Molecular recognition between a minibinder and adenosylcobinamide kinase

The target, adenosylcobinamide kinase from an unclassified Corynebacterium: MRTLILGGARSGKSSFAENLIGEASCLYIATARPTPGDYDFAERIARHKSRRPAHWFTEQERDLLEILEEYTRPQSHRPEVDYILVDDLGTWLSYQYDIHKAWDKPRGSLHHLFDELVAKISAFPSTIDLIFVSPEVGMGIIPEYHAGRLFRDELGLLNQMIASAVDRSLFVVAGQALELHKSYD

The starting binder, 71 residues long: PTPEELRHALFPYLGQFVSLARSDDPDSLDANDPRSREKVRSKLEEFARKNPGISERAVEEAMSVFEAFRN

Here is the predicted structure of the unmutated complex.
């Protein structure tokens, strides 16, 4: 099963995703990328890892698209797991803007990466449950500057595209989930 | 350095705060909390002081990505 989990800040969305998996085997994909020499961030990463089950694998260096592609190939050095948890699409997207130097570019400059992610989800093996966590940022205030407006608008579009590619979407608020139903079009 | 080069130095530094803003962790930053916003702003301003040529506008552009998580 493929699941998208949406929520605002402090919604419980990441904890909800972890509780769905429980004690099952999991590859946790951390999408955040630390700035070199930032000891506060490194300590936070270690604290987050210690809260996850000790038997989970963690990927924190390779790109999401590379990892998903690897699972469509014959077995290699990848972990054997029941679940893959991607935490989260917001930090994945911000990193794509960083490495493509696109923060000052108009909307649409990274849509080829959105299309590629959707294609990899569609090709992903049905034997592994795939869970995406993503921030919902479209219900808040509109940022005053271009970079914030770009991020808000493009993450909103990415969330729509992923929702159309997965089997179910959940909106988490106050630690509880509402199931979002696909429209028929 | 061009304005583009300065933004490219600042935005990767912001990425850690975007990650913190999404967290359910009690130690996380909350974009709805003015104290969290001031903490992020202060860190971005400190980075800009250490990297001459980063404008106040570039700091505001980066800060606006963190503020996108306000609801």
């Amino acid at each position: 099963m493929r699941t998208l989990i949406l929520g605002g800040a402090r919604s419980g969305k990441s904890s909800f995703a972890e509780n769905l998996i429980g004690e099952a085997s999991c590859l946790y994909i951390a999408t955040a990328r630390p700035t070199p020499g930032d000891y506060d961030f490194a300590e936070r990463i270690a604290r987050h890892k210690s809260r996850r089950p000790a038997h989970w694998f963690t990927e924190q260096e390779r790109d999401l698209l590379e990892i998903l592609e690897e699972y469509t190939r014959p077995q290699s050095h990848r972990p054997e797991v029941d679940y893959i948890l991607v935490d989260d699409l917001g930090t994945w997207l911000s990193y794509q803007y960083d490495i493509h130097k696109a923060w000052d570019k108009p909307r649409g400059s990274l849509h080829h990466l959105f299309d590629e992610l959707v294609a990899k989800i569609s090709a992903f093996p049905s034997t592994i449950d795939l869970i995406f966590v993503s921030p919902e940022v479209g219900m808040g205030i509109i940022p005053e500057y271009h970079a914030g407006r770009l991020f808000r608008d493009e993450l909103g579009l990415l969330n729509q595209m992923i929702a159309s590619a997965v089997d179910r979407s959940l909106f988490v608020v106050a630690g509880q989930a509402l199931e979002l139903h696909k429209s028929y079009d | 350095p061009t304005p583009e080069e300065l933004r490219h130095a600042l935005f990767p530094y912001l990425g850690q705060f975007v990650s913190l803003a999404r967290s359910d962790d009690p130690d996380s930053l909350d974009a709805n909390d003015p104290r969290s916003r001031e903490k992020v702003r202060s860190k971005l301003e400190e980075f800009a002081r250490k990297n001459p040529g980063i404008s106040e506008r570039a700091v505001e552009e980066a800060m606006s990505v963190f503020e996108a998580f306000r609801n």

The binder's first helix lies along target D38, R44, D98 and W103, and the following loop presents acidic side chains to target R10, R47 and R51. Its third helix and tail meet a largely nonpolar patch around target V137, Y145 and F151. All structures and binding changes here come from computational prediction, not measurement. Each candidate is made by swapping residues in the reference, the best binder so far, and is compared with it.

The first candidate is N71V, at a terminal asparagine that grazes target G140. It is predicted to bind more weakly than the reference. Valine rests against G140, but binder D25 loses its hydrogen bond to target H48, a distant change that local contacts do not explain.

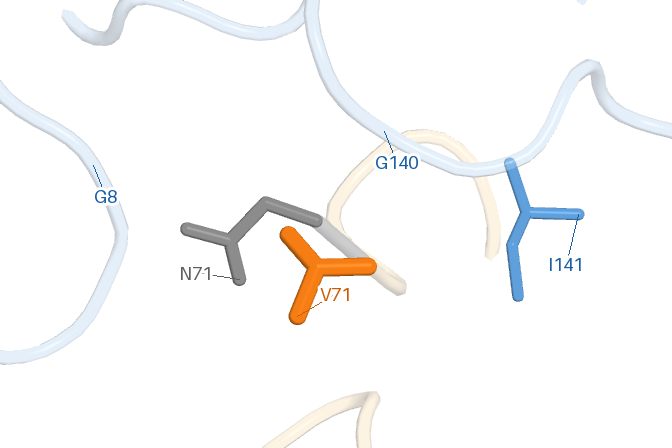
N71V beside target G8, G140 and I141, with the old side chain gray, the new one orange and target residues blue. Each close-up shows one of several predicted models, with close polar atoms joined by dashes; the description keeps to bonds found in a majority of the models.

D27Q and E60L replace an aspartate paired with target R47 and a glutamate lying against target Y145. They are expected to weaken binding. Leucine keeps the Y145 contact, but neutral glutamine finds no steady partner, so the lost salt bridge is a plausible cost.

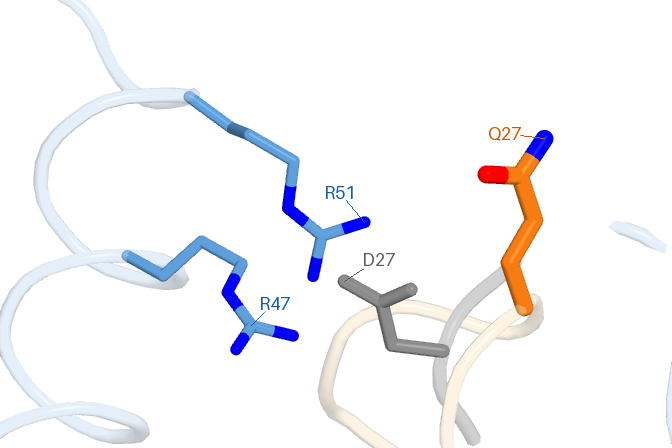
D27Q with target R47 and R51.

L20M, A21L and A68V come together. L20 leans on target R44, A21 brushes target A9, and A68 sits loosely by target V137, P143, G148 and F151. The modelled complex forms more readily, and this becomes the reference. M20 and L21 make no steady contact, while V68 nestles against target V137, G148, F151 and R152. Better filling of this hollow may help, though the swaps are not separated here.

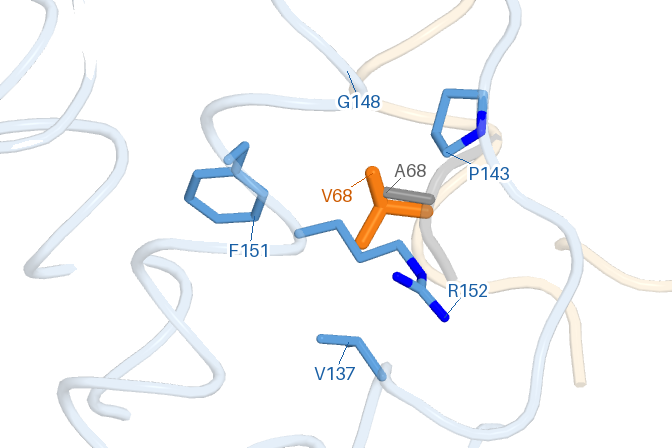
A68V among target V137, P143, G148, F151 and R152.

P12N and F17I alter a proline resting on target D98 and a phenylalanine with no lasting target contact. This candidate is predicted to bind more weakly. N12 trades packing for a backbone hydrogen bond to D98, and I17 remains unengaged. The lost packing, or altered support within the binder, could be responsible.

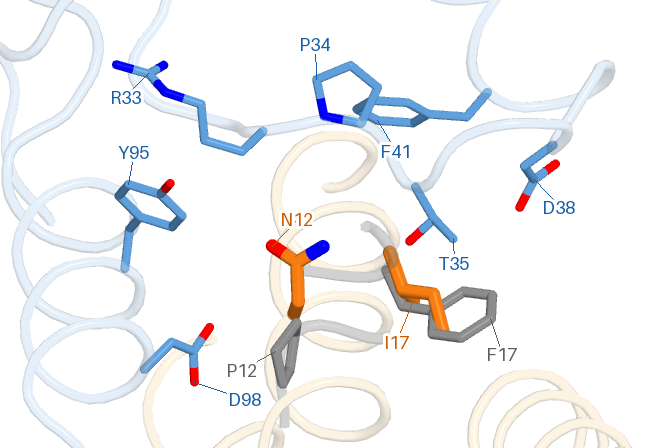
P12N and F17I near target T35, D38, F41 and D98.

Next are S64D and F69Y. S64 touches target Y145 and hydrogen-bonds to the backbone of target G148, while F69 lies against target P135, V137 and F151. The swaps are expected to weaken binding greatly. The binder shifts, D64 bonds instead to the backbone of target E144 and Y145, and Y69 leaves P135 and V137 for target G90 and T91. The added charge and hydroxyl may both be awkward in this snug region.

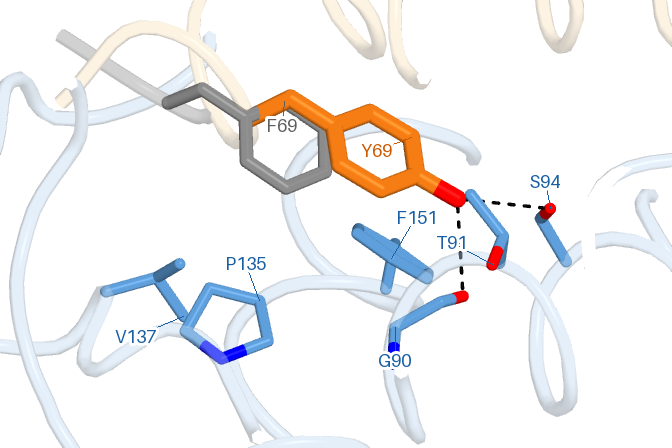
F69Y among target G90, T91, P135, V137 and F151.

R7E and D30E accompany F69Y in another candidate. R7 forms a salt bridge with target D104, and D30 with target R10. The modelled complex forms less readily. The binder moves and neither glutamate holds a partner, although Y69 hydrogen-bonds to target D88. That bond probably cannot repay the broken charge pairs.

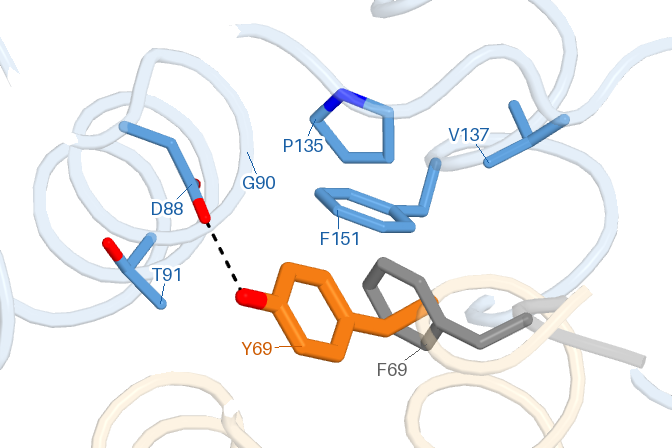
F69Y with target D88, G90, T91, P135, V137 and F151.

S28A and K43E change a serine hydrogen-bonded to target R10 and a lysine without steady target contact. Predicted binding is weaker than for the reference. Alanine has no hydroxyl to offer R10, E43 stays unengaged, and the binder shifts, parting its R7 from target D104. The missing hydrogen bond may have helped hold the loop.

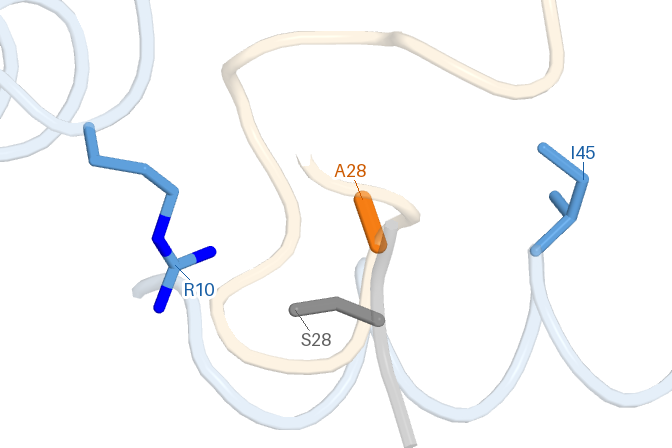
S28A with target R10 and I45.

V65K and N71R replace a valine tucked against target W103, A147 and F151, and the lightly engaged terminal asparagine. They are expected to weaken binding greatly, and the candidate cannot be placed reliably on the target. Its contacts are therefore unknown, but burying lysine's charge among nonpolar side chains is a likely penalty.

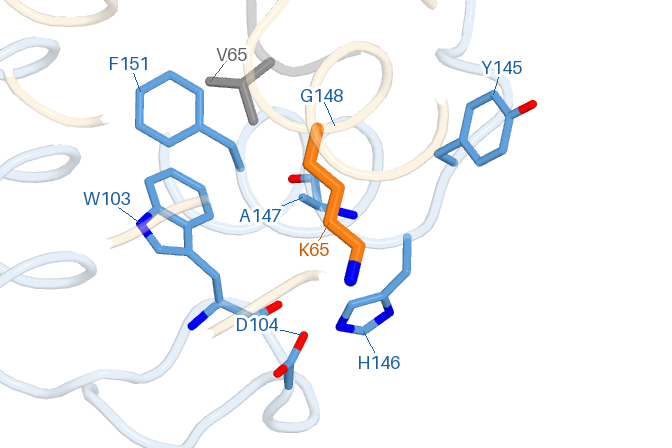
V65K, overlaid on the reference pose, among target W103, A147 and F151.

D27M and R70V alter an aspartate that now only skims target R44 and an arginine lying along target I141. The complex is predicted to form less readily. Methionine reaches target R44 and R47, but valine leaves I141, and binder V68 and F69 both lose target V137. A loosened tail may outweigh the loop's new packing.

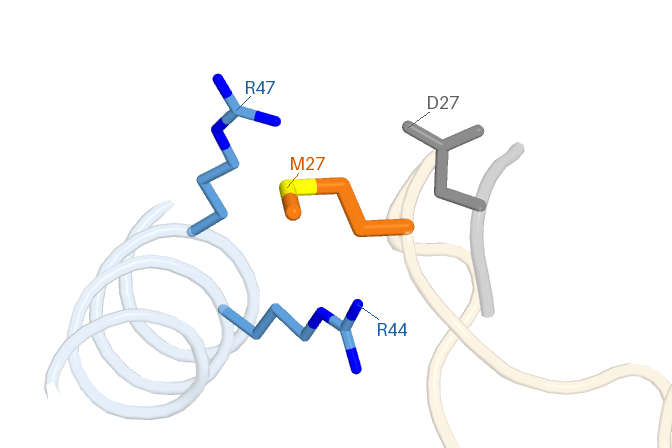
D27M beside target R44 and R47, with the old binder overlaid on the new pose.

P12E and R22S replace the proline on target D98 and an arginine that hydrogen-bonds to target S14 and Y28 and pairs with target D87. This candidate is predicted to bind more strongly and becomes the reference. E12 keeps the D98 contact, while S22 makes only glancing ones. Binder S19 gains target A32, and binder D24 bonds to the backbone of target S15. Removing a bulky arginine may let its neighbours settle, but neither swap is tested alone.

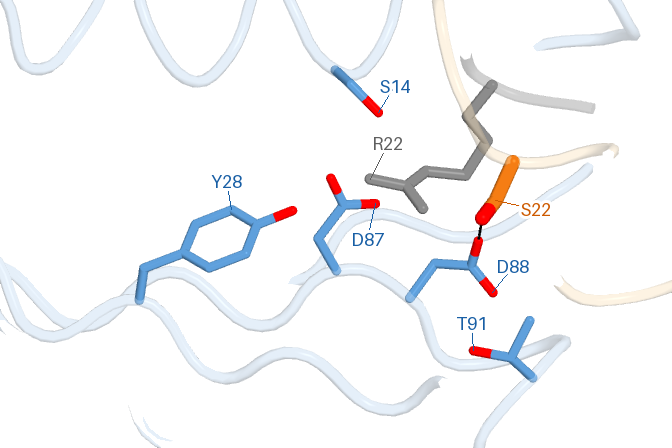
R22S among target S14, Y28, D87, D88 and T91.

F11L shrinks a side chain that spans target W103 and A147. It is expected to weaken binding. Leucine retains only W103, and binder E61 loses its hold on target H146. The broad aromatic ring apparently covers this surface better.

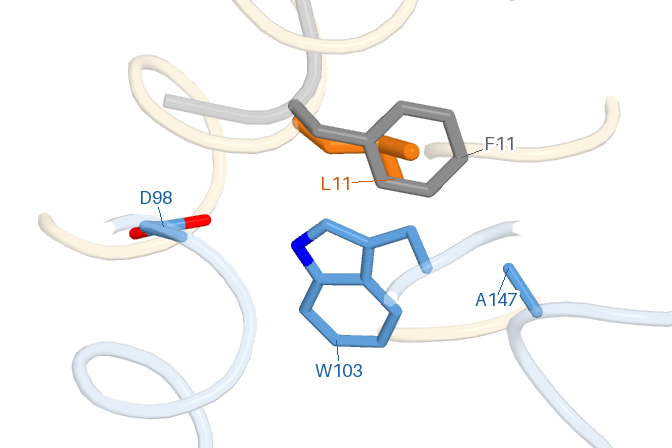
F11L with target D98, W103 and A147.

E12P and D24L restore the proline beside target D98 and replace an aspartate hydrogen-bonded to target S15. The modelled complex forms far less readily. The binder shifts, P12 hardly reaches D98, and L24 moves to target A32, F41, I45 and H48. Leucine cannot accept the hydrogen bonds that likely anchor the loop, though proline may share the cost.

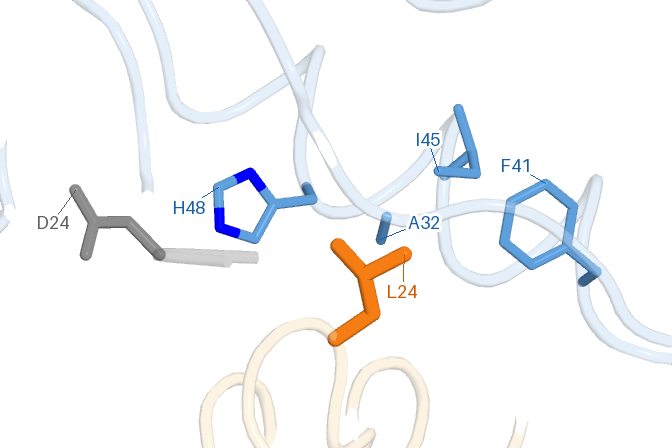
D24L among target A32, F41, I45 and H48, with the old binder overlaid on the new pose.

D25E and R70Q lengthen an aspartate in faint contact with target R10 and R51 and remove the arginine on target I141. This candidate is predicted to bind more weakly. E25 gains a hydrogen bond to target H48 and a salt bridge with R51, but binder D30 loses its own with R10. As with R70V, the I141 contact goes and binder F69 leaves target V137, suggesting that R70 steadies the tail.

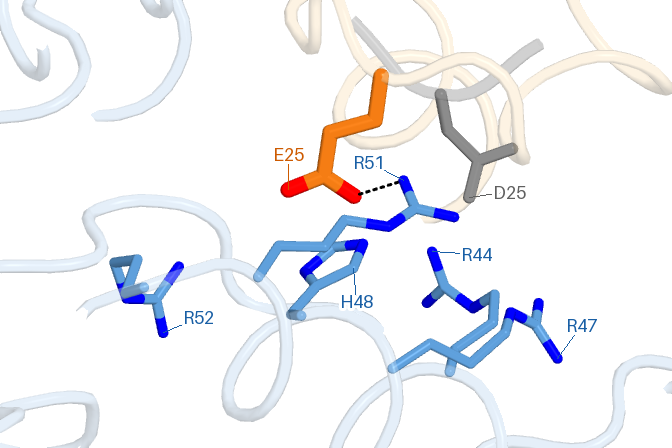
D25E with target R47, H48 and R51.

D25G removes that same lightly engaged side chain. It is expected to leave binding about as it is, and the reference stands. Glycine still grazes target R51, and the aspartate seems to contribute little in this pose.

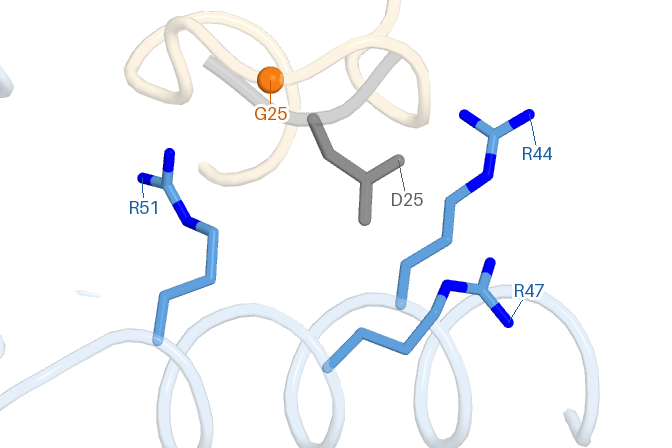
D25G near target R44, R47 and R51.

Y13F and V68A change a tyrosine with no steady target contact and the valine seated against target V137, G148, F151 and R152. The modelled complex forms more readily, and both swaps pass into the reference. F13 brushes target T35, P36 and G37, while A68 fills its hollow only loosely. These light contacts do not explain the gain.

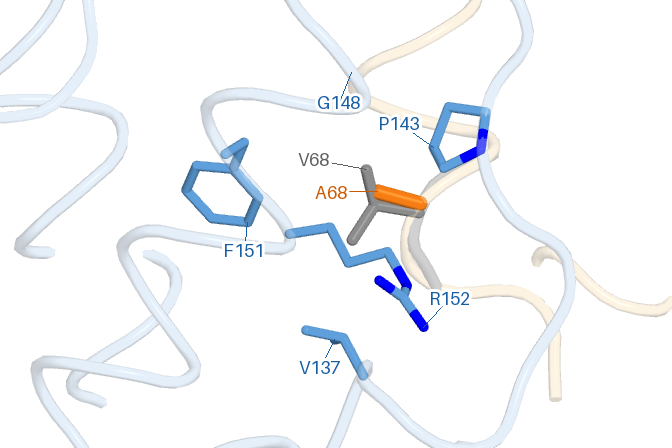
V68A among target V137, P143, G148, F151 and R152.

E61R and N71A replace a glutamate hydrogen-bonded to the backbone of target H146 and A147, and the asparagine near target G140. Predicted binding is much weaker. R61 forms a salt bridge with target D104 but gives up the backbone bonds, and A71 makes little contact. Glutamate probably suits the exposed amides at the start of this target helix, whose hydrogen bonds arginine's side chain cannot accept.

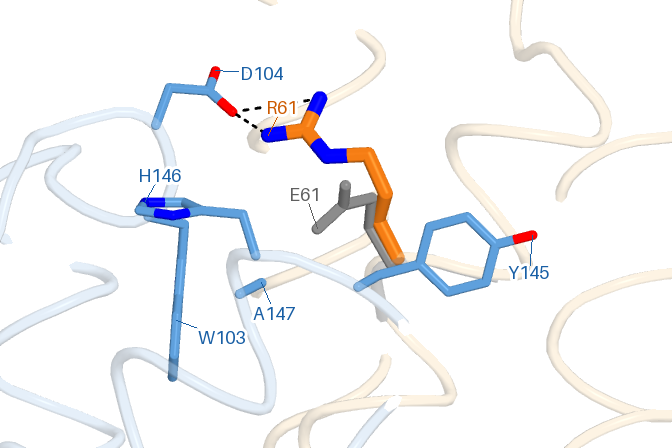
E61R with target D104, Y145, H146 and A147.

A68V alone enlarges the alanine sitting loosely by target V137 and F151. It is expected to improve binding and is kept. Valine again fits against target V137, G148, F151 and R152, so filling the hollow is the likely benefit. It follows that the earlier gain from Y13F with V68A belongs to Y13F, perhaps because a less polar ring suits the target loop at G37.

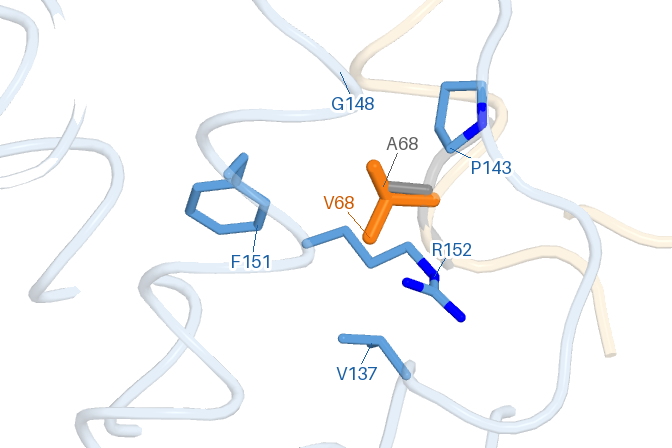
A68V beside target V137, P143, G148, F151 and R152.

The best binder carries P12E, Y13F, L20M, A21L, R22S and A68V. Its modelled interface is confident, and it is predicted to bind far more strongly than the starting design.

Its sequence: PTPEELRHALFEFLGQFVSMLSSDDPDSLDANDPRSREKVRSKLEEFARKNPGISERAVEEAMSVFEVFRN

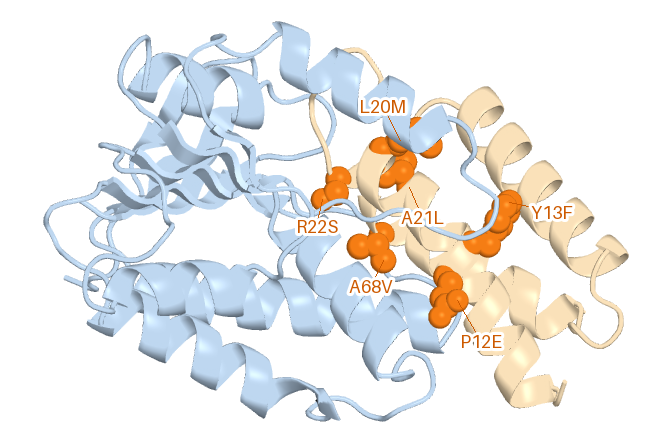
The final complex, with the target pale blue, the binder pale orange and side chains that differ from the start as orange spheres.

The predictions favor a close nonpolar fit across target W103, V137, A147 and F151, supplied by binder F11, V65, V68 and F69. Single swaps support phenylalanine over leucine at 11 and valine over alanine at 68, and phenylalanine also outperforms tyrosine at 13.

The remaining preferences rest on combined swaps and are less certain. Binder D24, E61 and S64 offer hydrogen bonds to the target backbone, and S28 to target R10. The binder loop suits acidic residues facing target R10 and R47, although position 25 tolerates glycine. Arginine suits binder position 7, opposite target D104, and position 70, while glutamate at 12 and a small serine at 22 work together. The predictions discourage charge at 64 or 65, tyrosine at 69, replacing N71, and trading backbone hydrogen bonds for new packing or a salt bridge elsewhere.